# Mutations at the interface of a BadR minibinder

The starting design is a 91-residue minibinder that rests its first two helices against a mostly helical surface of BadR, a bacterial transcriptional activator. The structures and the effects of mutations described here all come from computation, not from measurement.

Target sequence: MPQERRTEQGEAVTALILDVFRLNGRLLIEGDRLVSGLGLTSARWQILGAIAYADQPESVAAHARTMGVHRQGVQRIVNEMHKEGIIGFEPNPHHKRAHLVVLTQKGKTLYEAAILRQNPWVNELSTGLSLDDLMTAQKVIDLLRTRLEEASTQESES

Starting design: VPMTAEEKEAFLLMVLATFSMLEAKGAPQSEVDRLDAYLDLYRRGELSPAAVREFLAFLERLIDRYQDPESTRAIRRHSRKMLEYLRRSGQ

Computed backbone of the complex, before any changes:
Amino acid sequence: MPQERRTEQGEAVTALILDVFRLNGRLLIEGDRLVSGLGLTSARWQILGAIAYADQPESVAAHARTMGVHRQGVQRIVNEMHKEGIIGFEPNPHHKRAHLVVLTQKGKTLYEAAILRQNPWVNELSTGLSLDDLMTAQKVIDLLRTRLEEASTQESES
Amino acid sequence: VPMTAEEKEAFLLMVLATFSMLEAKGAPQSEVDRLDAYLDLYRRGELSPAAVREFLAFLERLIDRYQDPESTRAIRRHSRKMLEYLRRSGQ
Repeated sequence: MPQERRTEQGEAVTALILDVFRLNGRLLIEGDRLVSGLGLTSARWQILGAIAYADQPESVAAHARTMGVHRQGVQRIVNEMHKEGIIGFEPNPHHKRAHLVVLTQKGKTLYEAAILRQNPWVNELSTGLSLDDLMTAQKVIDLLRTRLEEASTQESES
Repeated sequence: VPMTAEEKEAFLLMVLATFSMLEAKGAPQSEVDRLDAYLDLYRRGELSPAAVREFLAFLERLIDRYQDPESTRAIRRHSRKMLEYLRRSGQ
């Protein structure tokens, strides 16, 4: 059976995807180090950020979709943070079973402390990078993510 | 006198340690509300050196009240940075 050869663009996308995996692994390690004195991990920090950034309170399922991760992993971490007084739950007026997640004052304070550490770190990380290159990289990554999401939707409908 | 990034972090870490102590001790809401009031001043950019002095005195009263060595160490770990802020502010 003949094998289709990878195009030049296919080679470039493959290399980019491998670098995205490597970058993600490194970001998680550096994130853990950056916030370790706060009782956070990269995973907890990302969940705090998703809740803090949302225009309105959302369910765990909604946050997991926005973050592109499995709901059950997010739920486990949210439950731990709730027990620690970092996250609260509110009734969802549109869904009896899916509570809304909010940051407590302790959770907001913790996120603010993380931002104080993040700001100088991202400024240093971005030193010498052009804004145009960063915006182009973001656009390409967004396009690839969108194609993968649309492919999954079309397969489900078939 | 504006706080440096290090002074801001020290303040937030002291607030966090104090929230944790008050939660663990089942502290009255009035103590939580007073801690929140300092945090609100910070967020509005209105936490003056005089307010920082009052904040530190409040935390020392809580430390004396609850007599919890772990919480005391967590809170006091950052008090030097706040005392440095007061000193450079002419307080």

On the binder's first helix, Leu12, Val15, Leu16 and Phe19 lie along the target between Gln105 and Leu116. Flanking them, binder Glu9 and Glu23 form salt bridges with target Arg117 and Lys106, respectively. From the second helix, binder Arg43 reaches target Gln105 and Glu112. Each variant is built on, and compared with, the best design so far, called the incumbent.

## L16V

Binder Leu16, on the first helix, lies against target Lys106, Thr109 and Leu110. What happens when it shrinks to valine?

The mutation is predicted to strengthen binding, and this variant becomes the incumbent. Valine keeps the same neighbors, so it may fit the space more comfortably. Elsewhere, binder Asp36 gains a hydrogen bond to target Gln105, while binder Glu23 loses its salt bridge.

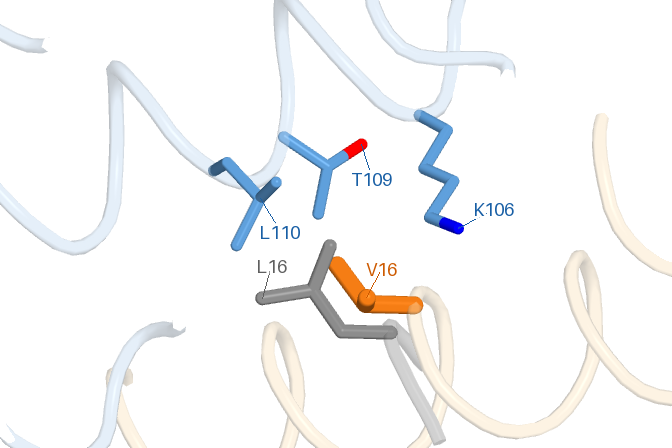
L16V beside target Lys106, Thr109 and Leu110, with the old side chain in gray, the new one in orange and target residues in blue. Throughout, dashed lines are the polar contacts of just the one model drawn; the text follows the consensus of the predictions, so the two can differ.

## L39G

Binder Leu39, on the second helix, only grazes target Gln105, Thr109 and Glu112. Does removing its side chain matter?

Predicted binding is essentially unchanged, and the incumbent stays. Glycine has no lasting contact with the target, which suggests that the leucine adds little to the interface.

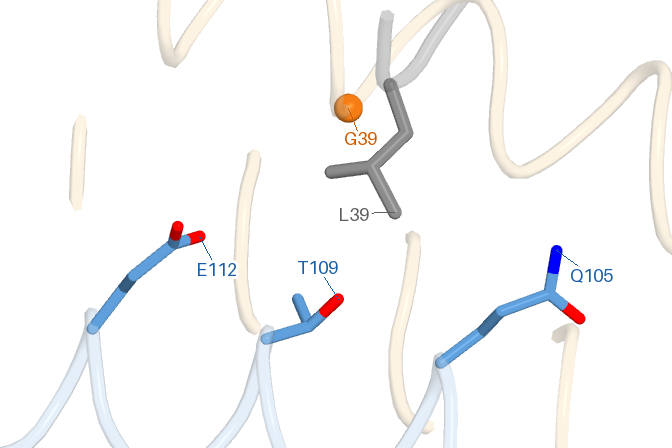
L39G with target Gln105, Thr109 and Glu112.

## L12H

In the incumbent, Leu12 on the first helix nestles among target Thr109, Glu112 and Ala113. How does histidine fare there?

The calculation disfavors it. Histidine retains those contacts, reaches target Leu116 and hydrogen-bonds to target Glu112, while binder Asp36 loses its bond to target Gln105. The new hydrogen bond probably cannot repay the cost of putting a polar ring where leucine fitted.

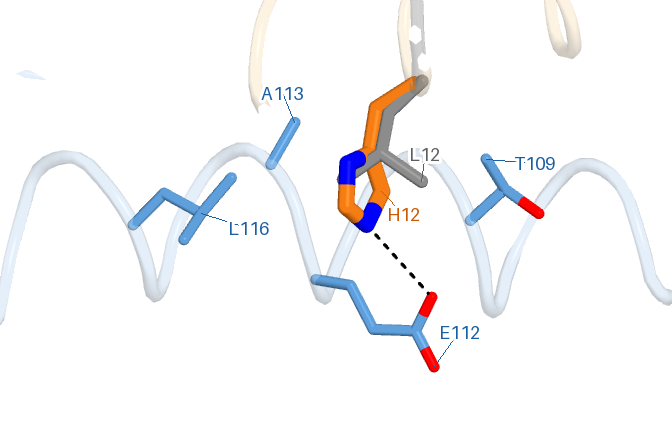
L12H among target Thr109, Glu112, Ala113 and Leu116.

## R43Q

Binder Arg43 makes a hydrogen bond to target Gln105 and a salt bridge with target Glu112. What follows when glutamine takes its place?

The variant is predicted to bind far more weakly. Glutamine loses both interactions and merely brushes target Glu112. The second helix appears to rely on arginine's reach and positive charge to hold this surface.

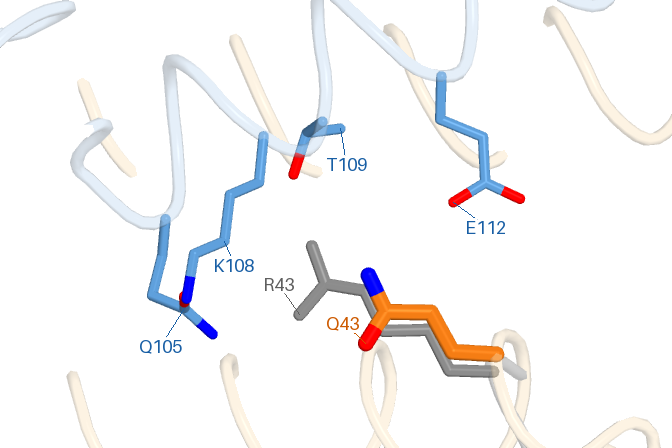
R43Q facing target Gln105, Lys108, Thr109 and Glu112.

## K8R

Early in the first helix, binder Lys8 leans on target Leu116. What difference does arginine make?

The mutation is predicted to be harmless but brings no gain, so lysine stays. Arginine rests on the same leucine, and either long side chain can probably supply this contact.

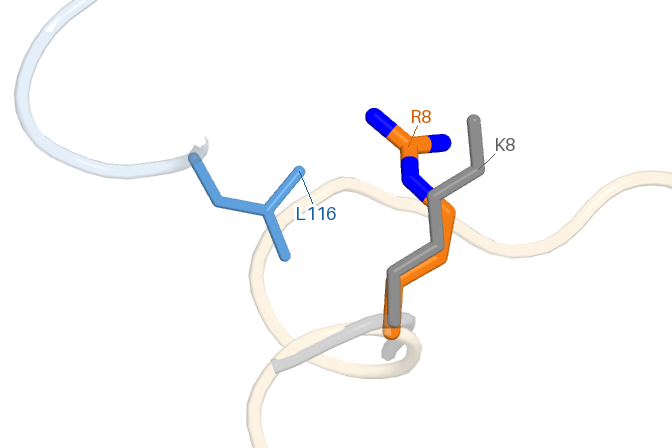
K8R next to target Leu116.

## E23H

Binder Glu23, on the first helix, now makes only glancing contact with target Glu84 and Gly85. What is the effect of histidine here?

The modelled interface deteriorates sharply. Histidine finds no consistent partner on the target, but losing such faint contacts does not explain so large an effect. The glutamate's negative charge may matter at longer range or within the binder itself.

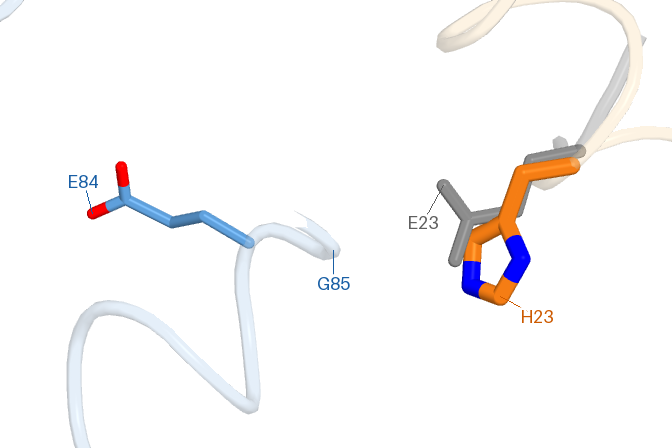
E23H near target Glu84 and Gly85.

## D36N

Binder Asp36, on the second helix, hydrogen-bonds to target Gln105. How does its neutral counterpart, asparagine, compare?

This variant is predicted to bind more tightly and becomes the incumbent, carrying L16V and D36N. Asparagine gives up the hydrogen bond and only skims target Gln105, so the contacts do not account for the gain. One possibility is that a neutral amide costs less than a carboxylate to withdraw partly from water.

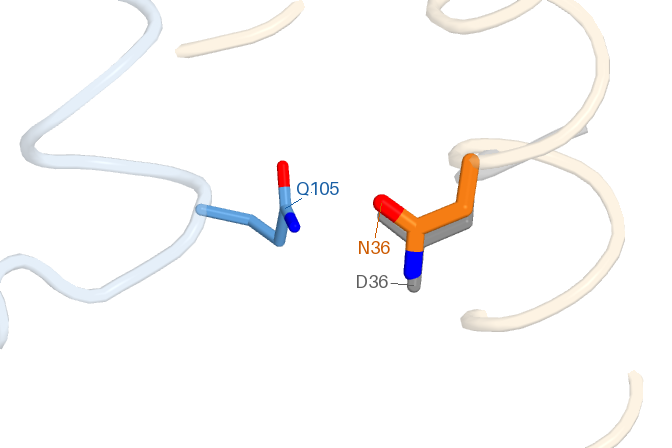
D36N beside target Gln105.

## E9L

Binder Glu9, on the first helix, pairs with target Arg117. What comes of exchanging its charge for a hydrophobic leucine?

The calculation has no real preference, and the incumbent keeps its glutamate. Leucine settles against target Ala113 and Arg117, and that packing may roughly compensate for the missing salt bridge.

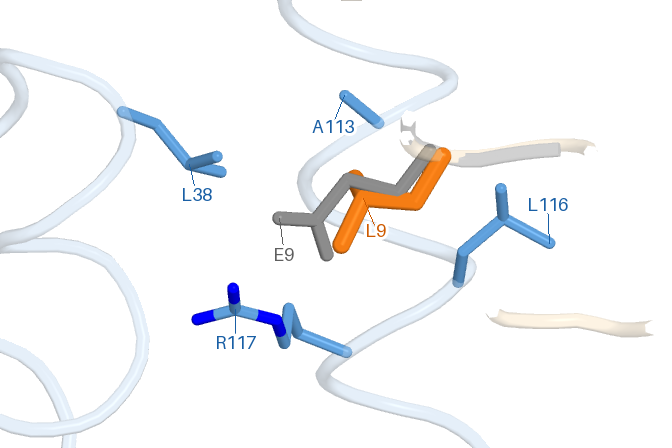
E9L with target Leu38, Ala113, Leu116 and Arg117.

## V15Y

Binder Val15, on the first helix, sits against target Thr109. How does the interface respond to tyrosine?

The mutation is predicted to weaken binding greatly. Tyrosine still meets that threonine, but binder Phe19 loses contact with target Gln105 and Lys106. New contacts from binder Leu39 to target Gln105 and from binder Arg43 to target Thr109 do not compensate. The bulky ring likely disturbs how the first helix seats.

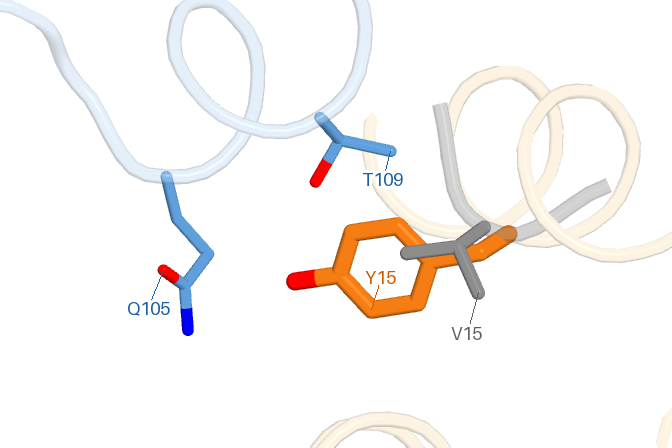
V15Y against target Gln105 and Thr109.

## L39R

Binder Leu39 still lies at the fringe of target Gln105, Thr109 and Glu112. What does a long, positive arginine do there?

It is predicted to be harmful. Arginine hydrogen-bonds to target Gln105 and Thr109, lies against target Lys108 and forms a salt bridge with target Glu112. Binder Arg43, however, loses its bond to target Gln105. The two arginines, a helical turn apart, may repel each other and compete for the same partners.

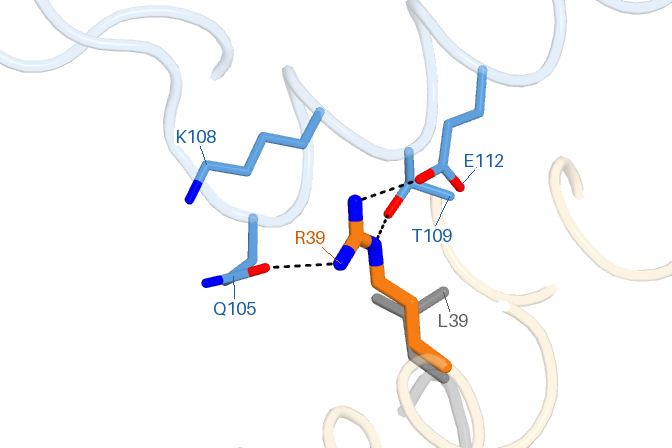
L39R with target Gln105, Lys108, Thr109 and Glu112.

## A5W and L39S

Binder Ala5, on the first helix, just reaches target Leu116, and binder Leu39 grazes target Gln105, Thr109 and Glu112. What happens when they become tryptophan and serine, respectively?

The pair is strongly disfavored by the calculation. Tryptophan spreads over target Leu116, Asn119 and Pro120, while serine only brushes target Thr109. Binder Asn36 and Arg43 also gain contacts. Since glycine is tolerated at position 39 in an earlier incumbent, the bulky tryptophan is the likelier cause, although neither mutation is tested alone.

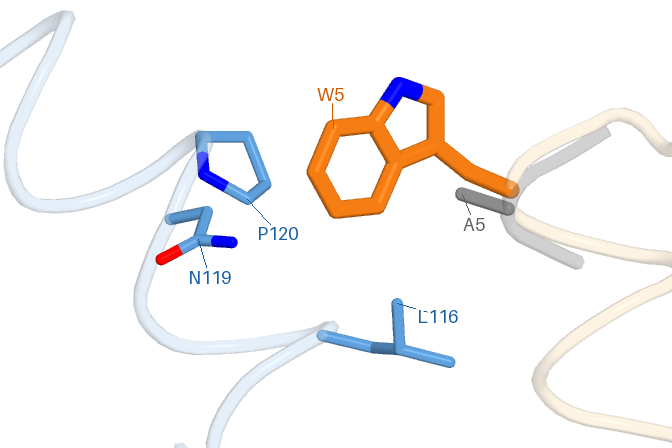
A5W beside target Leu116, Asn119 and Pro120.

## E23Y

Binder Glu23 remains in faint contact with target Glu84 and Gly85. How does tyrosine do in its place?

Binding is predicted to weaken. Tyrosine makes only a passing contact with target Lys83, and again the contacts explain little. Both histidine and tyrosine replace a negative charge with a ring, and either aspect could be responsible.

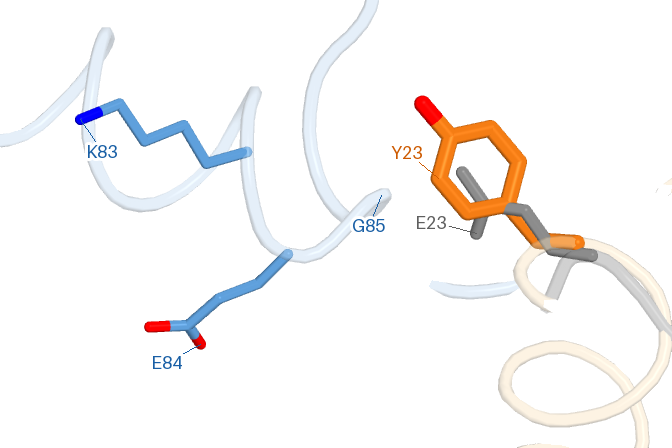
E23Y near target Lys83, Glu84 and Gly85.

## N36Y

Binder Asn36 lightly touches target Gln105. What changes if it grows into tyrosine?

The modelled interface deteriorates markedly, even though the ring makes fuller contact with that glutamine. Given that asparagine is favored over aspartate, this position seems to suit a side chain that is compact as well as neutral.

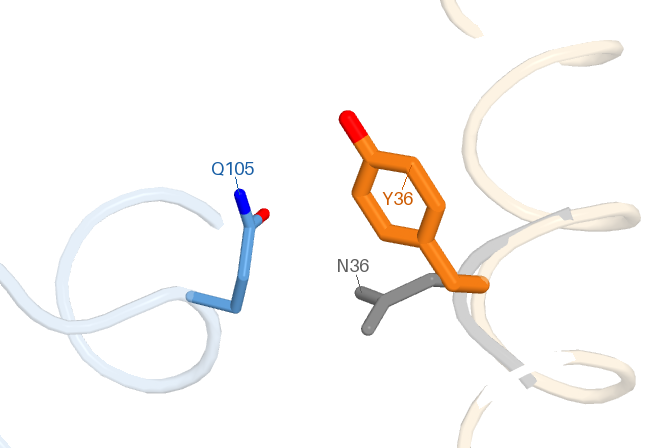
N36Y next to target Gln105.

## L12A

Binder Leu12 now contacts target Thr109, Glu112, Ala113 and Leu116. What results from trimming it to alanine?

The variant is predicted to bind more weakly. Alanine scarcely reaches target Thr109 and Ala113, although binder Arg43 adds a hydrogen bond to that threonine. A methyl group probably leaves too much of this patch unfilled.

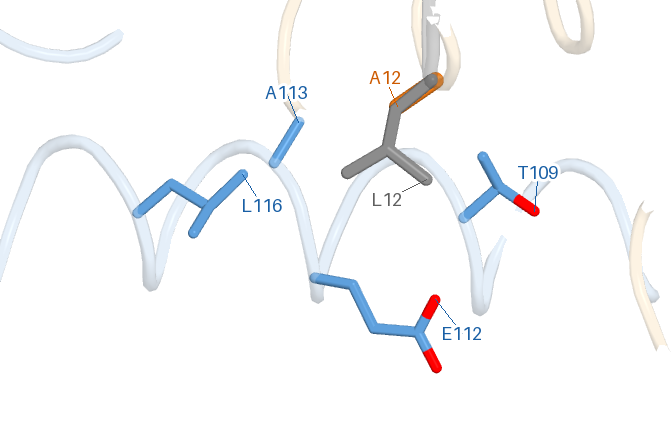
L12A among target Thr109, Glu112, Ala113 and Leu116.

## V15S and S20D

On the first helix, binder Val15 rests on target Thr109, and binder Ser20 hydrogen-bonds to target Lys106. How do serine at 15 and aspartate at 20 perform together?

The modelled interface improves, and both mutations join L16V and D36N in the incumbent. Aspartate forms a salt bridge with target Lys106, while serine keeps only slight contact with target Thr109. Binder Asn36 settles onto target Gln105, and binder Arg43 adds a hydrogen bond to target Thr109 and packing against target Glu112. The charge pair may help, and a smaller residue at 15 may let the second helix approach, but the two contributions cannot be separated.

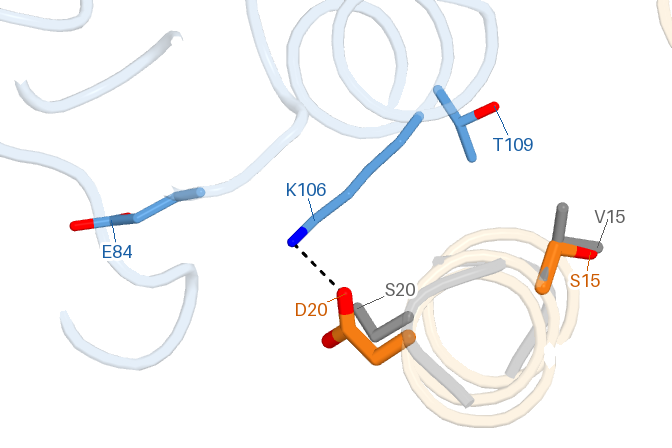
V15S and S20D with target Glu84, Lys106 and Thr109.

## Y42K

Binder Tyr42, on the second helix, brushes target Leu116. What does lysine bring to this position?

The mutation is predicted to weaken binding. Lysine grazes target Glu112 without forming a salt bridge. These marginal contacts offer little explanation, though the aromatic ring may help support the binder's own fold.

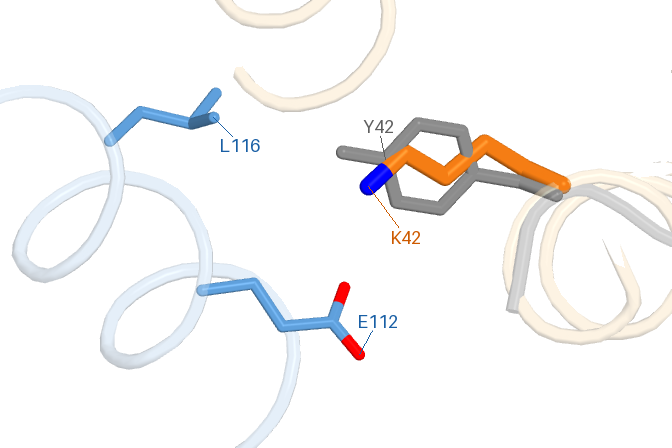
Y42K near target Glu112 and Leu116.

## E9D and L12V

Binder Glu9 pairs with target Arg117, and binder Leu12 covers target Thr109, Glu112, Ala113 and Leu116. What if each loses a carbon, becoming aspartate and valine?

Much weaker binding is predicted. Aspartate keeps the salt bridge and meets target Gly37 and Leu38, while valine contacts only target Leu38 and Ala113. Binder Lys8 comes away from target Leu116 and binder Phe19 from target Lys106, and the second helix rearranges its contacts. Together the shorter side chains seem to shift the binder on the target, though neither can be singled out.

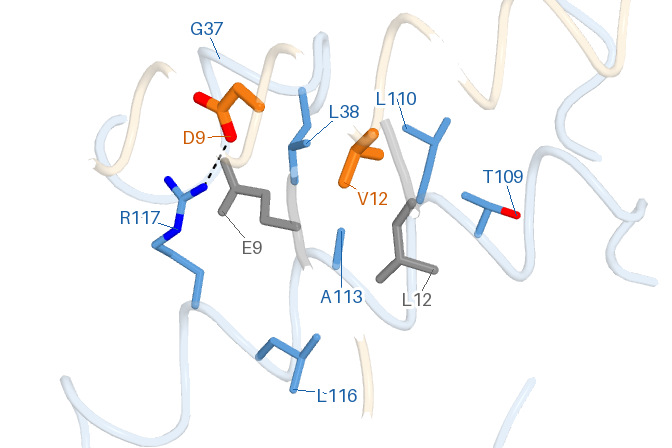
E9D and L12V with target Gly37, Leu38, Thr109, Leu110, Ala113, Leu116 and Arg117.

## L12D and D20H

Binder Leu12 sits amid target Thr109, Glu112, Ala113 and Leu116, and binder Asp20 pairs with target Lys106. What is the effect of aspartate at 12 with histidine at 20?

The combination is predicted to be very harmful. The binder cannot be placed reliably on the target, so its new contacts are unknown. A negative charge beside target Glu112 in place of hydrophobic packing, and removal of the acidic partner of target Lys106, are both plausible causes.

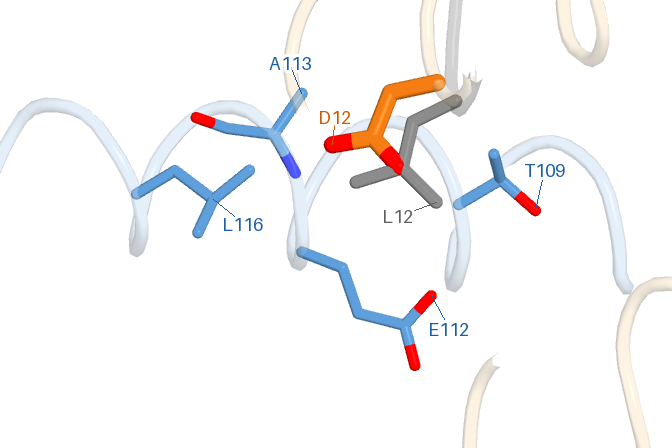
L12D, with the variant overlaid on the incumbent's pose, beside target Thr109, Glu112, Ala113 and Leu116.

## What the predictions favor against BadR

The best design of the series carries V15S, L16V, S20D and D36N, and is predicted to bind much more tightly than the start, with a confidently modelled interface.

Final design: VPMTAEEKEAFLLMSVATFDMLEAKGAPQSEVDRLNAYLDLYRRGELSPAAVREFLAFLERLIDRYQDPESTRAIRRHSRKMLEYLRRSGQ

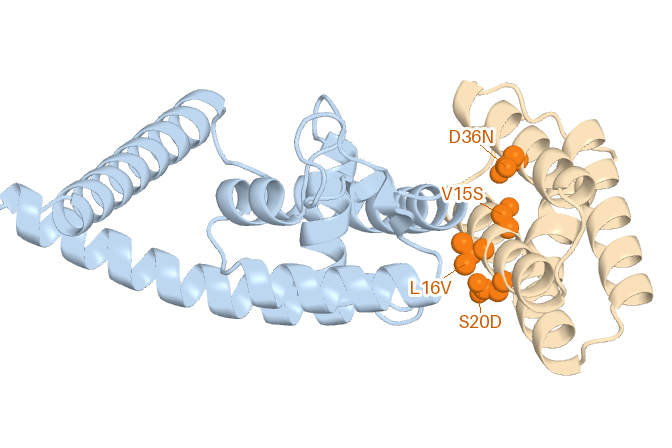
The whole final complex, with the target in pale blue, the binder in pale orange and side chains that differ from the start as orange spheres.

The predictions favor a hydrophobic center on the binder's first helix: leucine at 12, over target Thr109, Glu112, Ala113 and Leu116, and a compact valine at 16, against target Leu110. Binder Leu13 and Phe19 extend this surface, though neither is varied. On the second helix, they favor arginine at 43 to engage target Gln105, Thr109 and Glu112, with a small neutral amide at 36. Aspartate at 20, facing target Lys106, is favored in combination with serine at 15. Binder Glu23 and Tyr42 are best retained despite their faint contacts, whereas arginine at 8, leucine at 9 and glycine at 39 are each tolerated.

The calculation disfavors smaller or polar residues at binder position 12, tyrosine at 15 or 36, rings at 23, and a second arginine at 39. Added contacts alone are a poor guide on this surface, since several variants gain them and are still predicted to bind more weakly.